# Side-chain preferences of a minibinder against an ECF sigma factor

The target was an RNA polymerase sigma-70 factor (ECF subfamily) from Pseudomonadota.

Target sequence: MSPFKHNINTQTHQGLLRRQQKACRQVYDQFATPVYNLAYRLLQNPEDAQDISQQSFITAFNKVEQWSEQVAFGFWLRRIVINQALDLLKKQTPEMYASDTAQAPDDLADPQSLTYDHRHDANHYLQHLSPMMRSVLWLYEVEGLTHREIGDLFNRSESFSKSRLARAKQQLNRIMNKQTPQVKQL

Starting binder sequence: MDDRAFVFIVVEYVRLKLKQGSLSKEEAEKFYKIVDYQRQNFKDISKRLRKKLEKVFKKLEKLLKQ

Modelled complex:
Amino acid sequence: MSPFKHNINTQTHQGLLRRQQKACRQVYDQFATPVYNLAYRLLQNPEDAQDISQQSFITAFNKVEQWSEQVAFGFWLRRIVINQALDLLKKQTPEMYASDTAQAPDDLADPQSLTYDHRHDANHYLQHLSPMMRSVLWLYEVEGLTHREIGDLFNRSESFSKSRLARAKQQLNRIMNKQTPQVKQL
Amino acid sequence: MDDRAFVFIVVEYVRLKLKQGSLSKEEAEKFYKIVDYQRQNFKDISKRLRKKLEKVFKKLEKLLKQ
């Protein structure tokens, strides 16, 4: 089940509507980890992920009247995180963000990452995808969004999401043919 | 570690190798144990990813019974 499937109770919701610090703290404590993790998956930068996490909570608290309650609060918050992370990616590298070309170098062995057991670090594989390919791949395959929802997030079509997913998977397959995932012995 | 990311990577790797027919018996046994552990222990994965994880498990199980 998604960590964003969780809702907030009526008392917390009313506290958010009244801008009470206690309610804001309860929501932060509940969602801080999944919010940071999602932002990090999209941005691949710890400082940017922390900044987007903080801004996403501020935005959610300021806009809580816009939550319709027809979706879980966690999913509503997730949409805010995704939108802000994608906006940052577009601003940072507009050509790379919009590119249909994979930007992963074939020689990806970072000597510093080789000194750590990276067999459990999925970031190793995701870092070789362009920001757009990584975002579509993660949102579709891991977050479980539909192609229509992803198309809407990018202000593009459902078929845009399908074509970018196919390209992202092709690049991921190329990376995987060079390196077998490793897992600690149980 | 982000368990969802690793589940996804394992699933996609095994799917790729099964499609290519390039998974050795030793690799299949190794990933069978990994996938079986993941399907029983990881709760916070999407329905789409869980479906793929279960499908990969069944294919590995079938391959190892030959």

All structures and effects were computed, with each outcome inferred by comparing predicted interfaces rather than measured.

## Helix 1 and the target surface around E141

F8L+E12Q+L16H in the binder was predicted to strengthen binding to the target. In helix 1, L8 exchanged the phenylalanine's contact with target L172 for one with W138. E12 had lain near the like charge of target E141, whereas neutral Q12 hydrogen-bonded to target N173. H16 bonded to target N173 and N177, although binder K17 and Q20 lost their bonds to N177. Relief of charge repulsion plausibly contributed, and this candidate became the current lead.

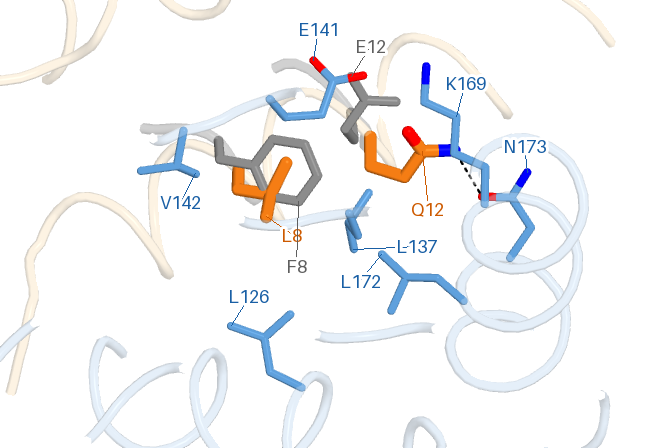
F8L and E12Q near target L137, E141, V142 and N173, with old side chains in gray, new ones in orange and target residues in blue. Dashes in these pictures mark polar contacts in a single prediction; only those that persist from model to model count as bonds in the text.

Against the target, A5I+I9T+Y13N made for a much worse predicted binder. I5 reached beyond target W138 to A122 and L126, but the smaller, polar T9 lost target A122, L126 and M176, and N13 retained only M176. The binder also shifted, suggesting that helix 1 had lost nonpolar support.

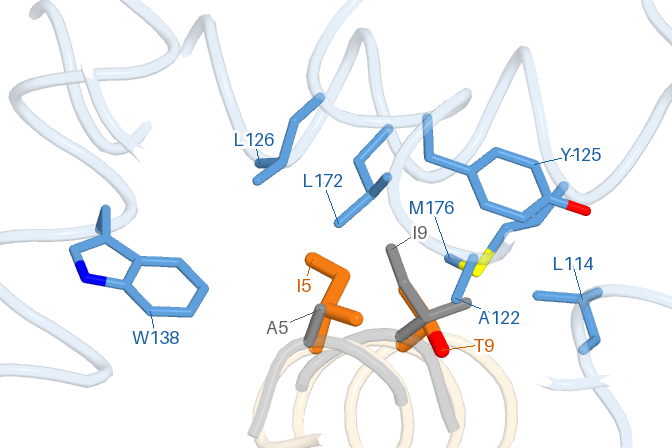
I9T and A5I among target A122, Y125, L126, W138 and L172.

Introducing I9M+D44V+R48T gave far looser binding in the model. M9 kept the isoleucine's partners, and loop position 44 remained marginal. In helix 3, however, R48 had hydrogen-bonded to the backbone of target Y140, G144 and L145, while the short threonine only grazed the target. This loss was the likeliest cause.

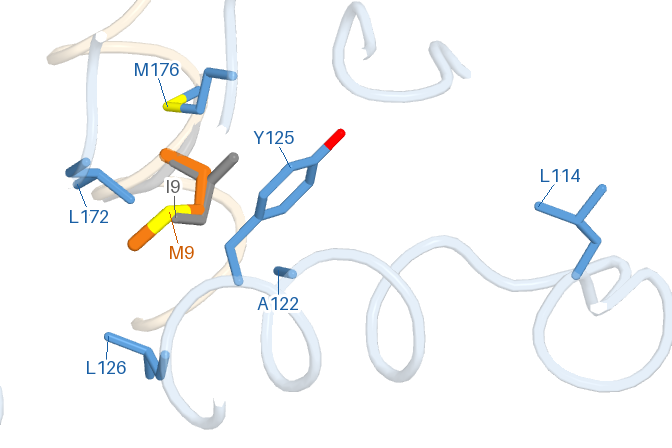
I9M beside target A122, Y125, L126, L172 and M176.

D2Q+L8H+K52R was predicted to weaken binding greatly, and no reliable placement of the binder emerged. In the current lead, D2 lay against target W138, L8 among target L137, W138, E141 and V142, and K52 in a salt bridge with target E141. A polar histidine may have suited that largely nonpolar patch poorly, but this could not be checked.

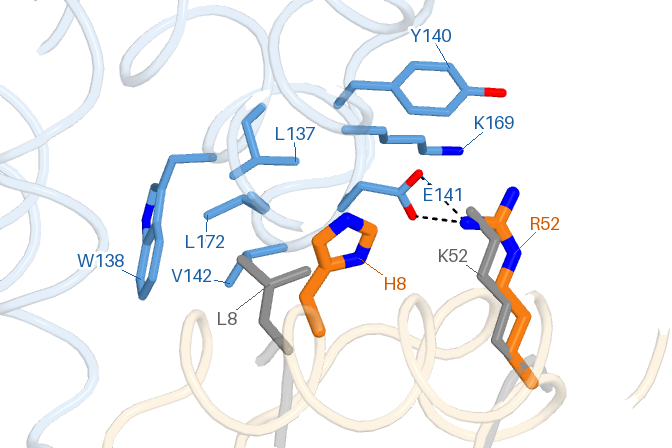
L8H and K52R near target L137, W138, E141, V142 and K169.

A5I+Y13L+I45M made for a far poorer predicted binder. I5 again added contacts, here with target A122, N123 and L126. L13 kept target M176 and traded P111 for P181, while M45 preserved a backbone bond to target M1. The contacts offered no clear explanation, though crowding at position 5 or loss of the aromatic ring at 13 was possible.

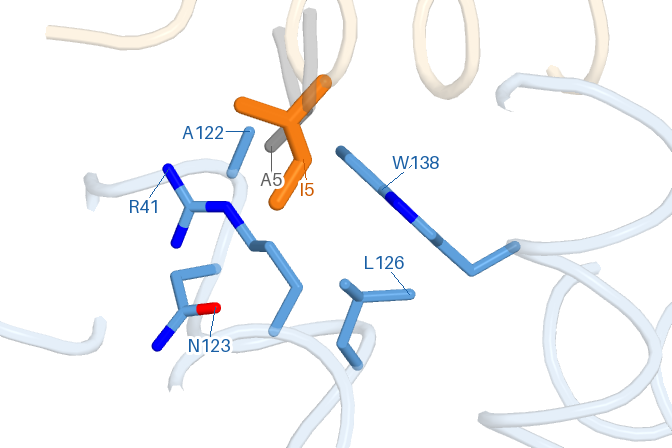
A5I near target A122, N123, L126 and W138.

With V10M+D44S+L49K, modelled binding was much looser. Positions 10 and 44 had little contact before or after. K49 formed a salt bridge with target E141, which the leucine had only brushed, but binder R48 lost its bond to target G144 and binder F6 left target A122. The added charge may have disturbed the seating of helix 3.

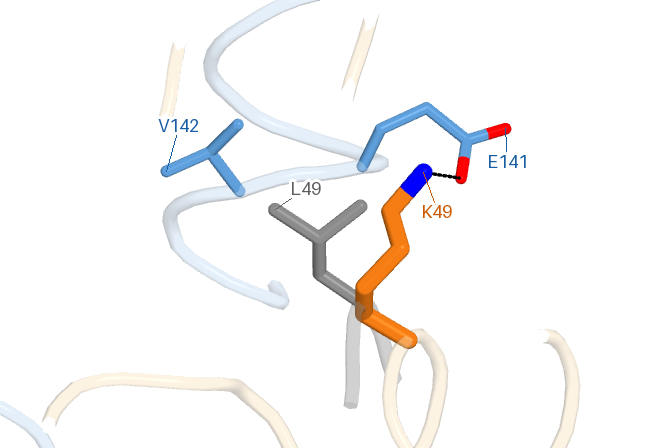
L49K beside target E141 and V142.

## Helices 1 and 2 and the target's C-terminal region

F6D+I34K+D44G was predicted to strengthen binding, and the candidate became the current lead. F6 had packed against target L114, T115 and A122, whereas D6 only skimmed A122. K34 in helix 2 met target V183, and G44 stayed peripheral. Binder I9 gained target P181, and Y13 hydrogen-bonded to target T180. Helix 1 may thus have settled better against this region, although no single mutation could be credited.

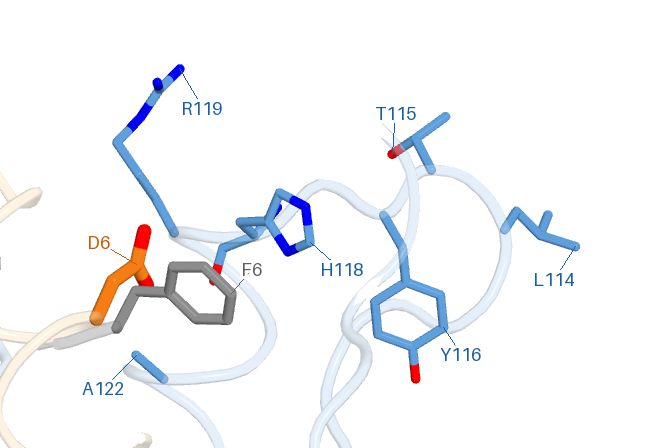
F6D near target L114, T115, H118 and A122.

V10T+S22T+K30V made for an essentially unchanged predicted binder and was not retained. Positions 10 and 22 had no persistent target contact in either form. V30 packed against target V183, which the lysine had scarcely reached, but this peripheral nonpolar contact brought no evident benefit.

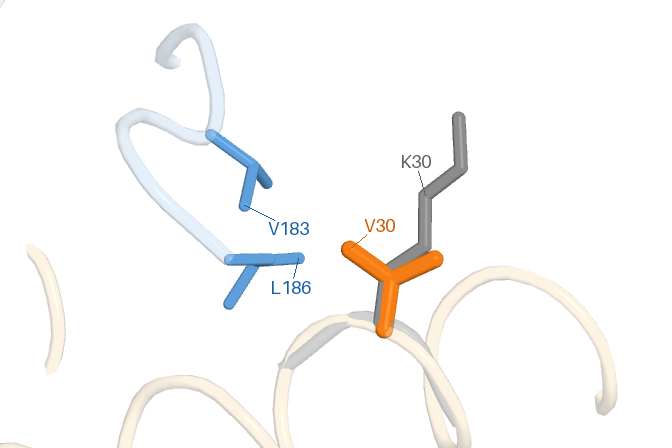
K30V near target V183 and L186.

Introducing I9E+Q20M+L49N gave far looser predicted binding, with no dependable binding position. I9 had been surrounded by target A122, Y125, L172, M176 and P181, where burying a carboxylate would probably be costly. Methionine also could not replace the hydrogen bond from Q20 to target N177, while L49 had been only lightly engaged.

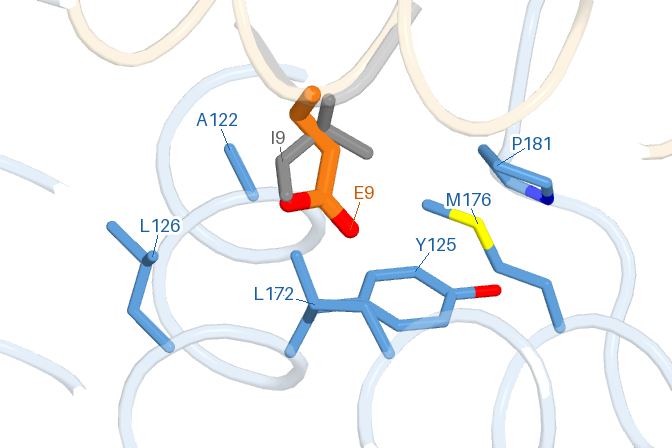
I9E among target A122, Y125, L172 and M176, with the variant superimposed on the earlier design's pose.

I9L+Y13R+R48A was predicted to weaken binding sharply. L9 lost target M176 and P181, R13 lost the tyrosine's bond to target T180, and A48 could not reach the backbone groups that arginine had bonded. A new salt bridge between binder R15 and target E141 evidently did not compensate for these losses.

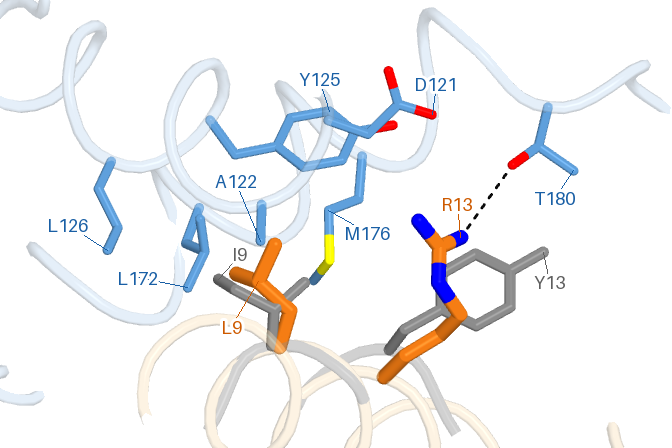
I9L and Y13R near target A122, Y125, L172, M176 and T180.

S22T+F31N+F42V made for a better predicted binder, which became the current lead. N31 gave up the phenylalanine's packing against target V183, and loop positions 22 and 42 had no lasting target contact before or after. The gain was therefore probably indirect. Binder S46 formed a backbone bond with target V142 and L49 packed against the same residue, although R48 released target G144 and Y37 left target L186.

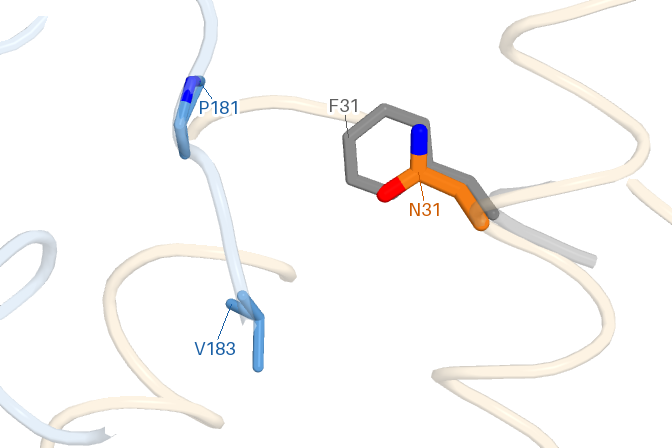
F31N near target P181 and V183.

## Helix 3 and the target patch from L137 to V142

With D6S+L49F+K52E, the model indicated much looser binding. S6 remained marginal, but the bulkier F49 lost target V142, as did binder L8. E52 abandoned the lysine's salt bridge with target E141. Although the reversal removed a positive charge near target K169, pairing with E141 appeared to matter more.

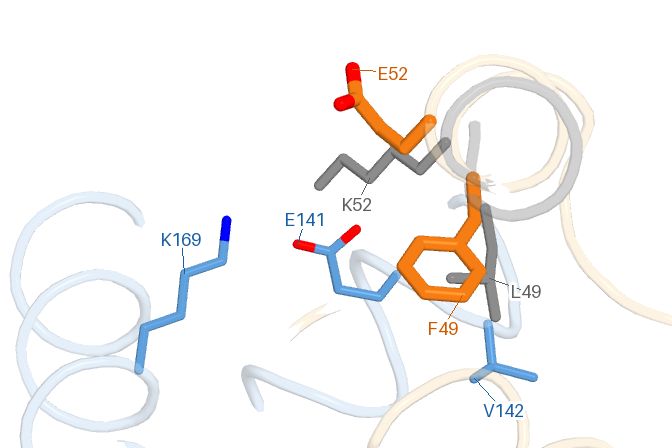
L49F and K52E near target E141, V142 and K169.

D2Q+L8F+K30L was predicted to weaken binding substantially. Q2 replaced a salt bridge to target R41 with hydrogen bonds to R41 and D121, and position 30 stayed clear of the target. The restored F8 lost target W138 and V142 and contacted L172, which binder I9 and Q12 then ceased to touch. The ring may have displaced its neighbors, consistent with the earlier gain that accompanied F8L.

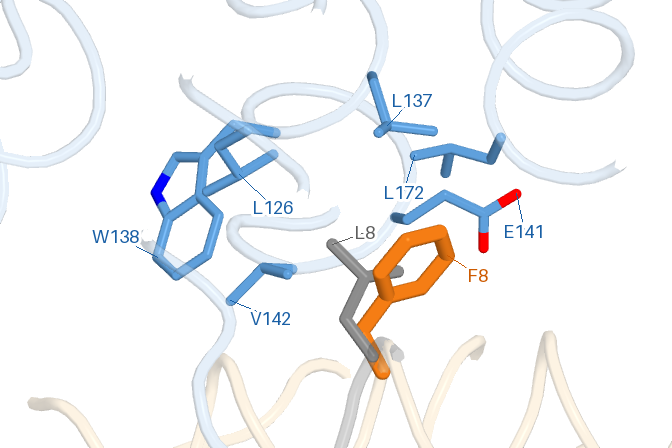
L8F among target L137, W138, E141, V142 and L172.

L8F+Q12Y+R48F made for a far worse predicted binder, which could not be placed with confidence. Aromatic rings replaced the compact L8, the Q12 amide that bonded target N173, and the arginine that bonded target Y140 and L145. Excess bulk and lost hydrogen bonds were both plausible causes.

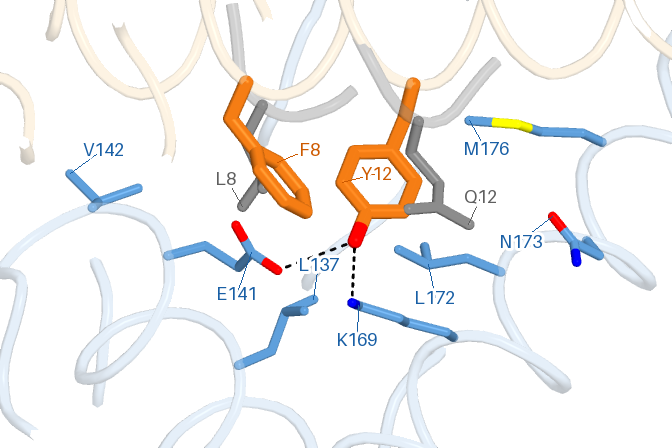
L8F and Q12Y near target L137, E141, V142, L172 and N173.

## The interface rim and the ends of helix 1

Introducing K30E+Q38L+I45A left predicted binding about steady, and the current lead was kept. E30 came just within reach of target R119, position 38 remained uninvolved, and A45, like the isoleucine, only brushed target V142. These side chains seemed to contribute little.

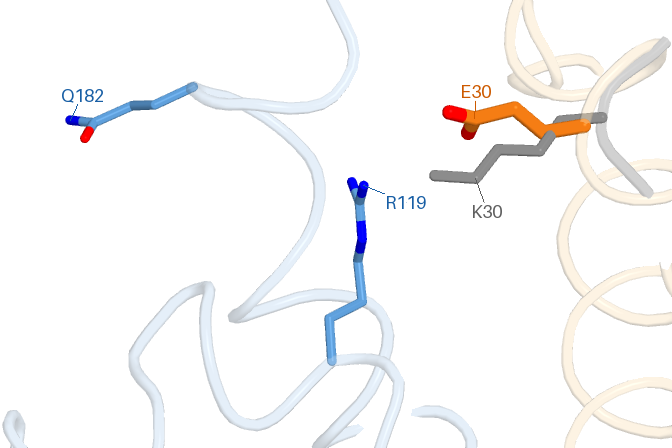
K30E near target R119 and Q182.

H16L+K34I+I45L was predicted to leave binding much as it was, and was not adopted. L16 still packed against target N173 but lost the histidine's bonds to N173 and N177. Binder Q20 bonded to N177 instead, perhaps compensating, while positions 34 and 45 remained peripheral. Histidine thus appeared dispensable at position 16.

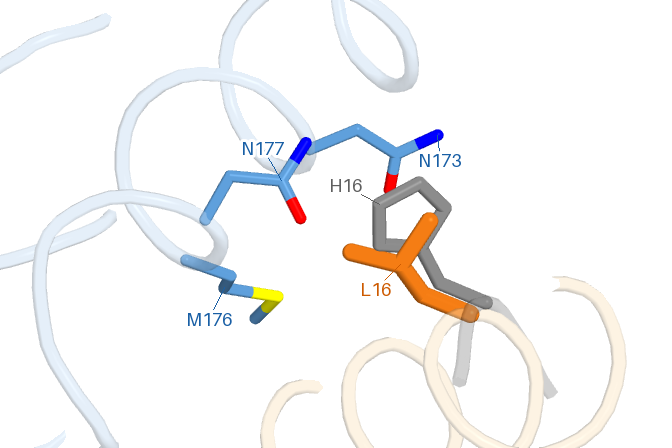
H16L beside target N173, M176 and N177.

R4I+Y13Q+K34F made for a much poorer predicted binder, which adopted a different pose. R4 had packed against target W138 and V142 and formed a salt bridge with E143, while Y13 had engaged target M176 and T180. I4 now met target Q54, Q13 bonded to the backbone of target R19, and position 34 remained out of contact. Losing two anchors together probably dislodged helix 1.

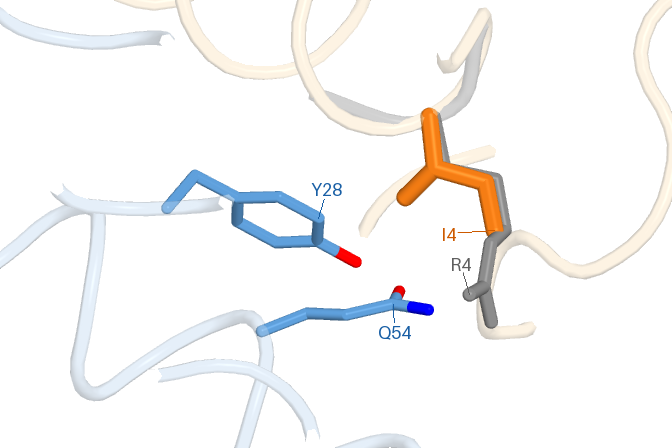
R4I with target Y28 and Q54, the old binder being superimposed on the new pose.

With M1H+H16N+K30V, modelled binding stayed roughly level, so the candidate was set aside. Binder H1 only grazed target N123, and V30 had no steady partner. N16 lost the bond to target N173 but kept both its packing there and the bond to N177, again suggesting a tolerant position.

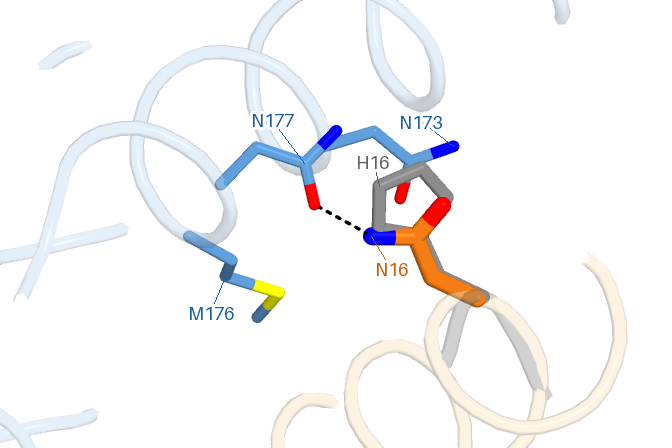
H16N beside target N173, M176 and N177.

## The interface as a whole

The best design combined F8L+E12Q+L16H, F6D+I34K+D44G and S22T+F31N+F42V. It was predicted to bind far better than the starting design, and its interface was modelled with confidence.

Final binder sequence: MDDRADVLIVVQYVRHKLKQGTLSKEEAEKNYKKVDYQRQNVKGISKRLRKKLEKVFKKLEKLLKQ

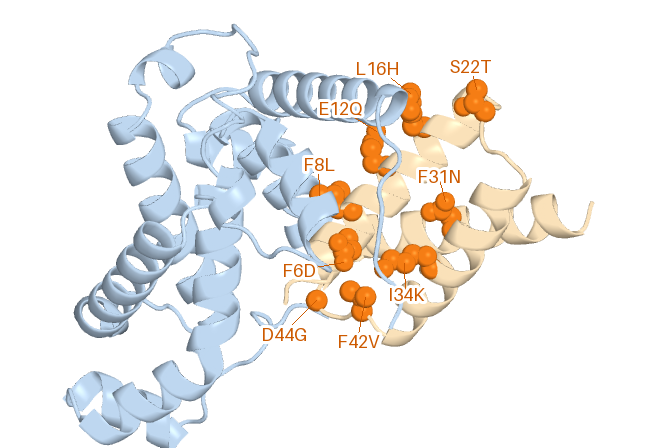
The final complex, with the target in pale blue, the binder in pale orange and side chains that differ from the start as orange spheres.

Because mutations came in groups, the preferences at individual positions remained inferences. The predictions favored a closely fitted face on binder helix 1: a small A5 against target W138, L8 against target L137, W138 and V142, and I9 against target A122, Y125, L172 and M176. They also favored neutral Q12 bonded to target N173, and aromatic Y13 packed against target M176 and bonded to T180. Every candidate that altered I9 or Y13 fared much worse, even with conservative replacements.

Around this face, the predictions favored complementary charges, pairing binder D2 with target R41, binder R4 with target E143, and binder K52 with target E141. Helix 3 appeared to need the long R48, which donated hydrogen bonds to the backbone of target Y140 and L145, and a moderately sized, nonpolar L49 against target V142. Binder positions 16, 30, 34 and 45 tolerated variation, and phenylalanine was unnecessary at 6, 31 and 42. The predictions argued against extra bulk at binder positions 5, 8 and 49, polar residues at 8, 9 and 49, acidic side chains facing target E141, and replacement of either arginine at 4 or 48.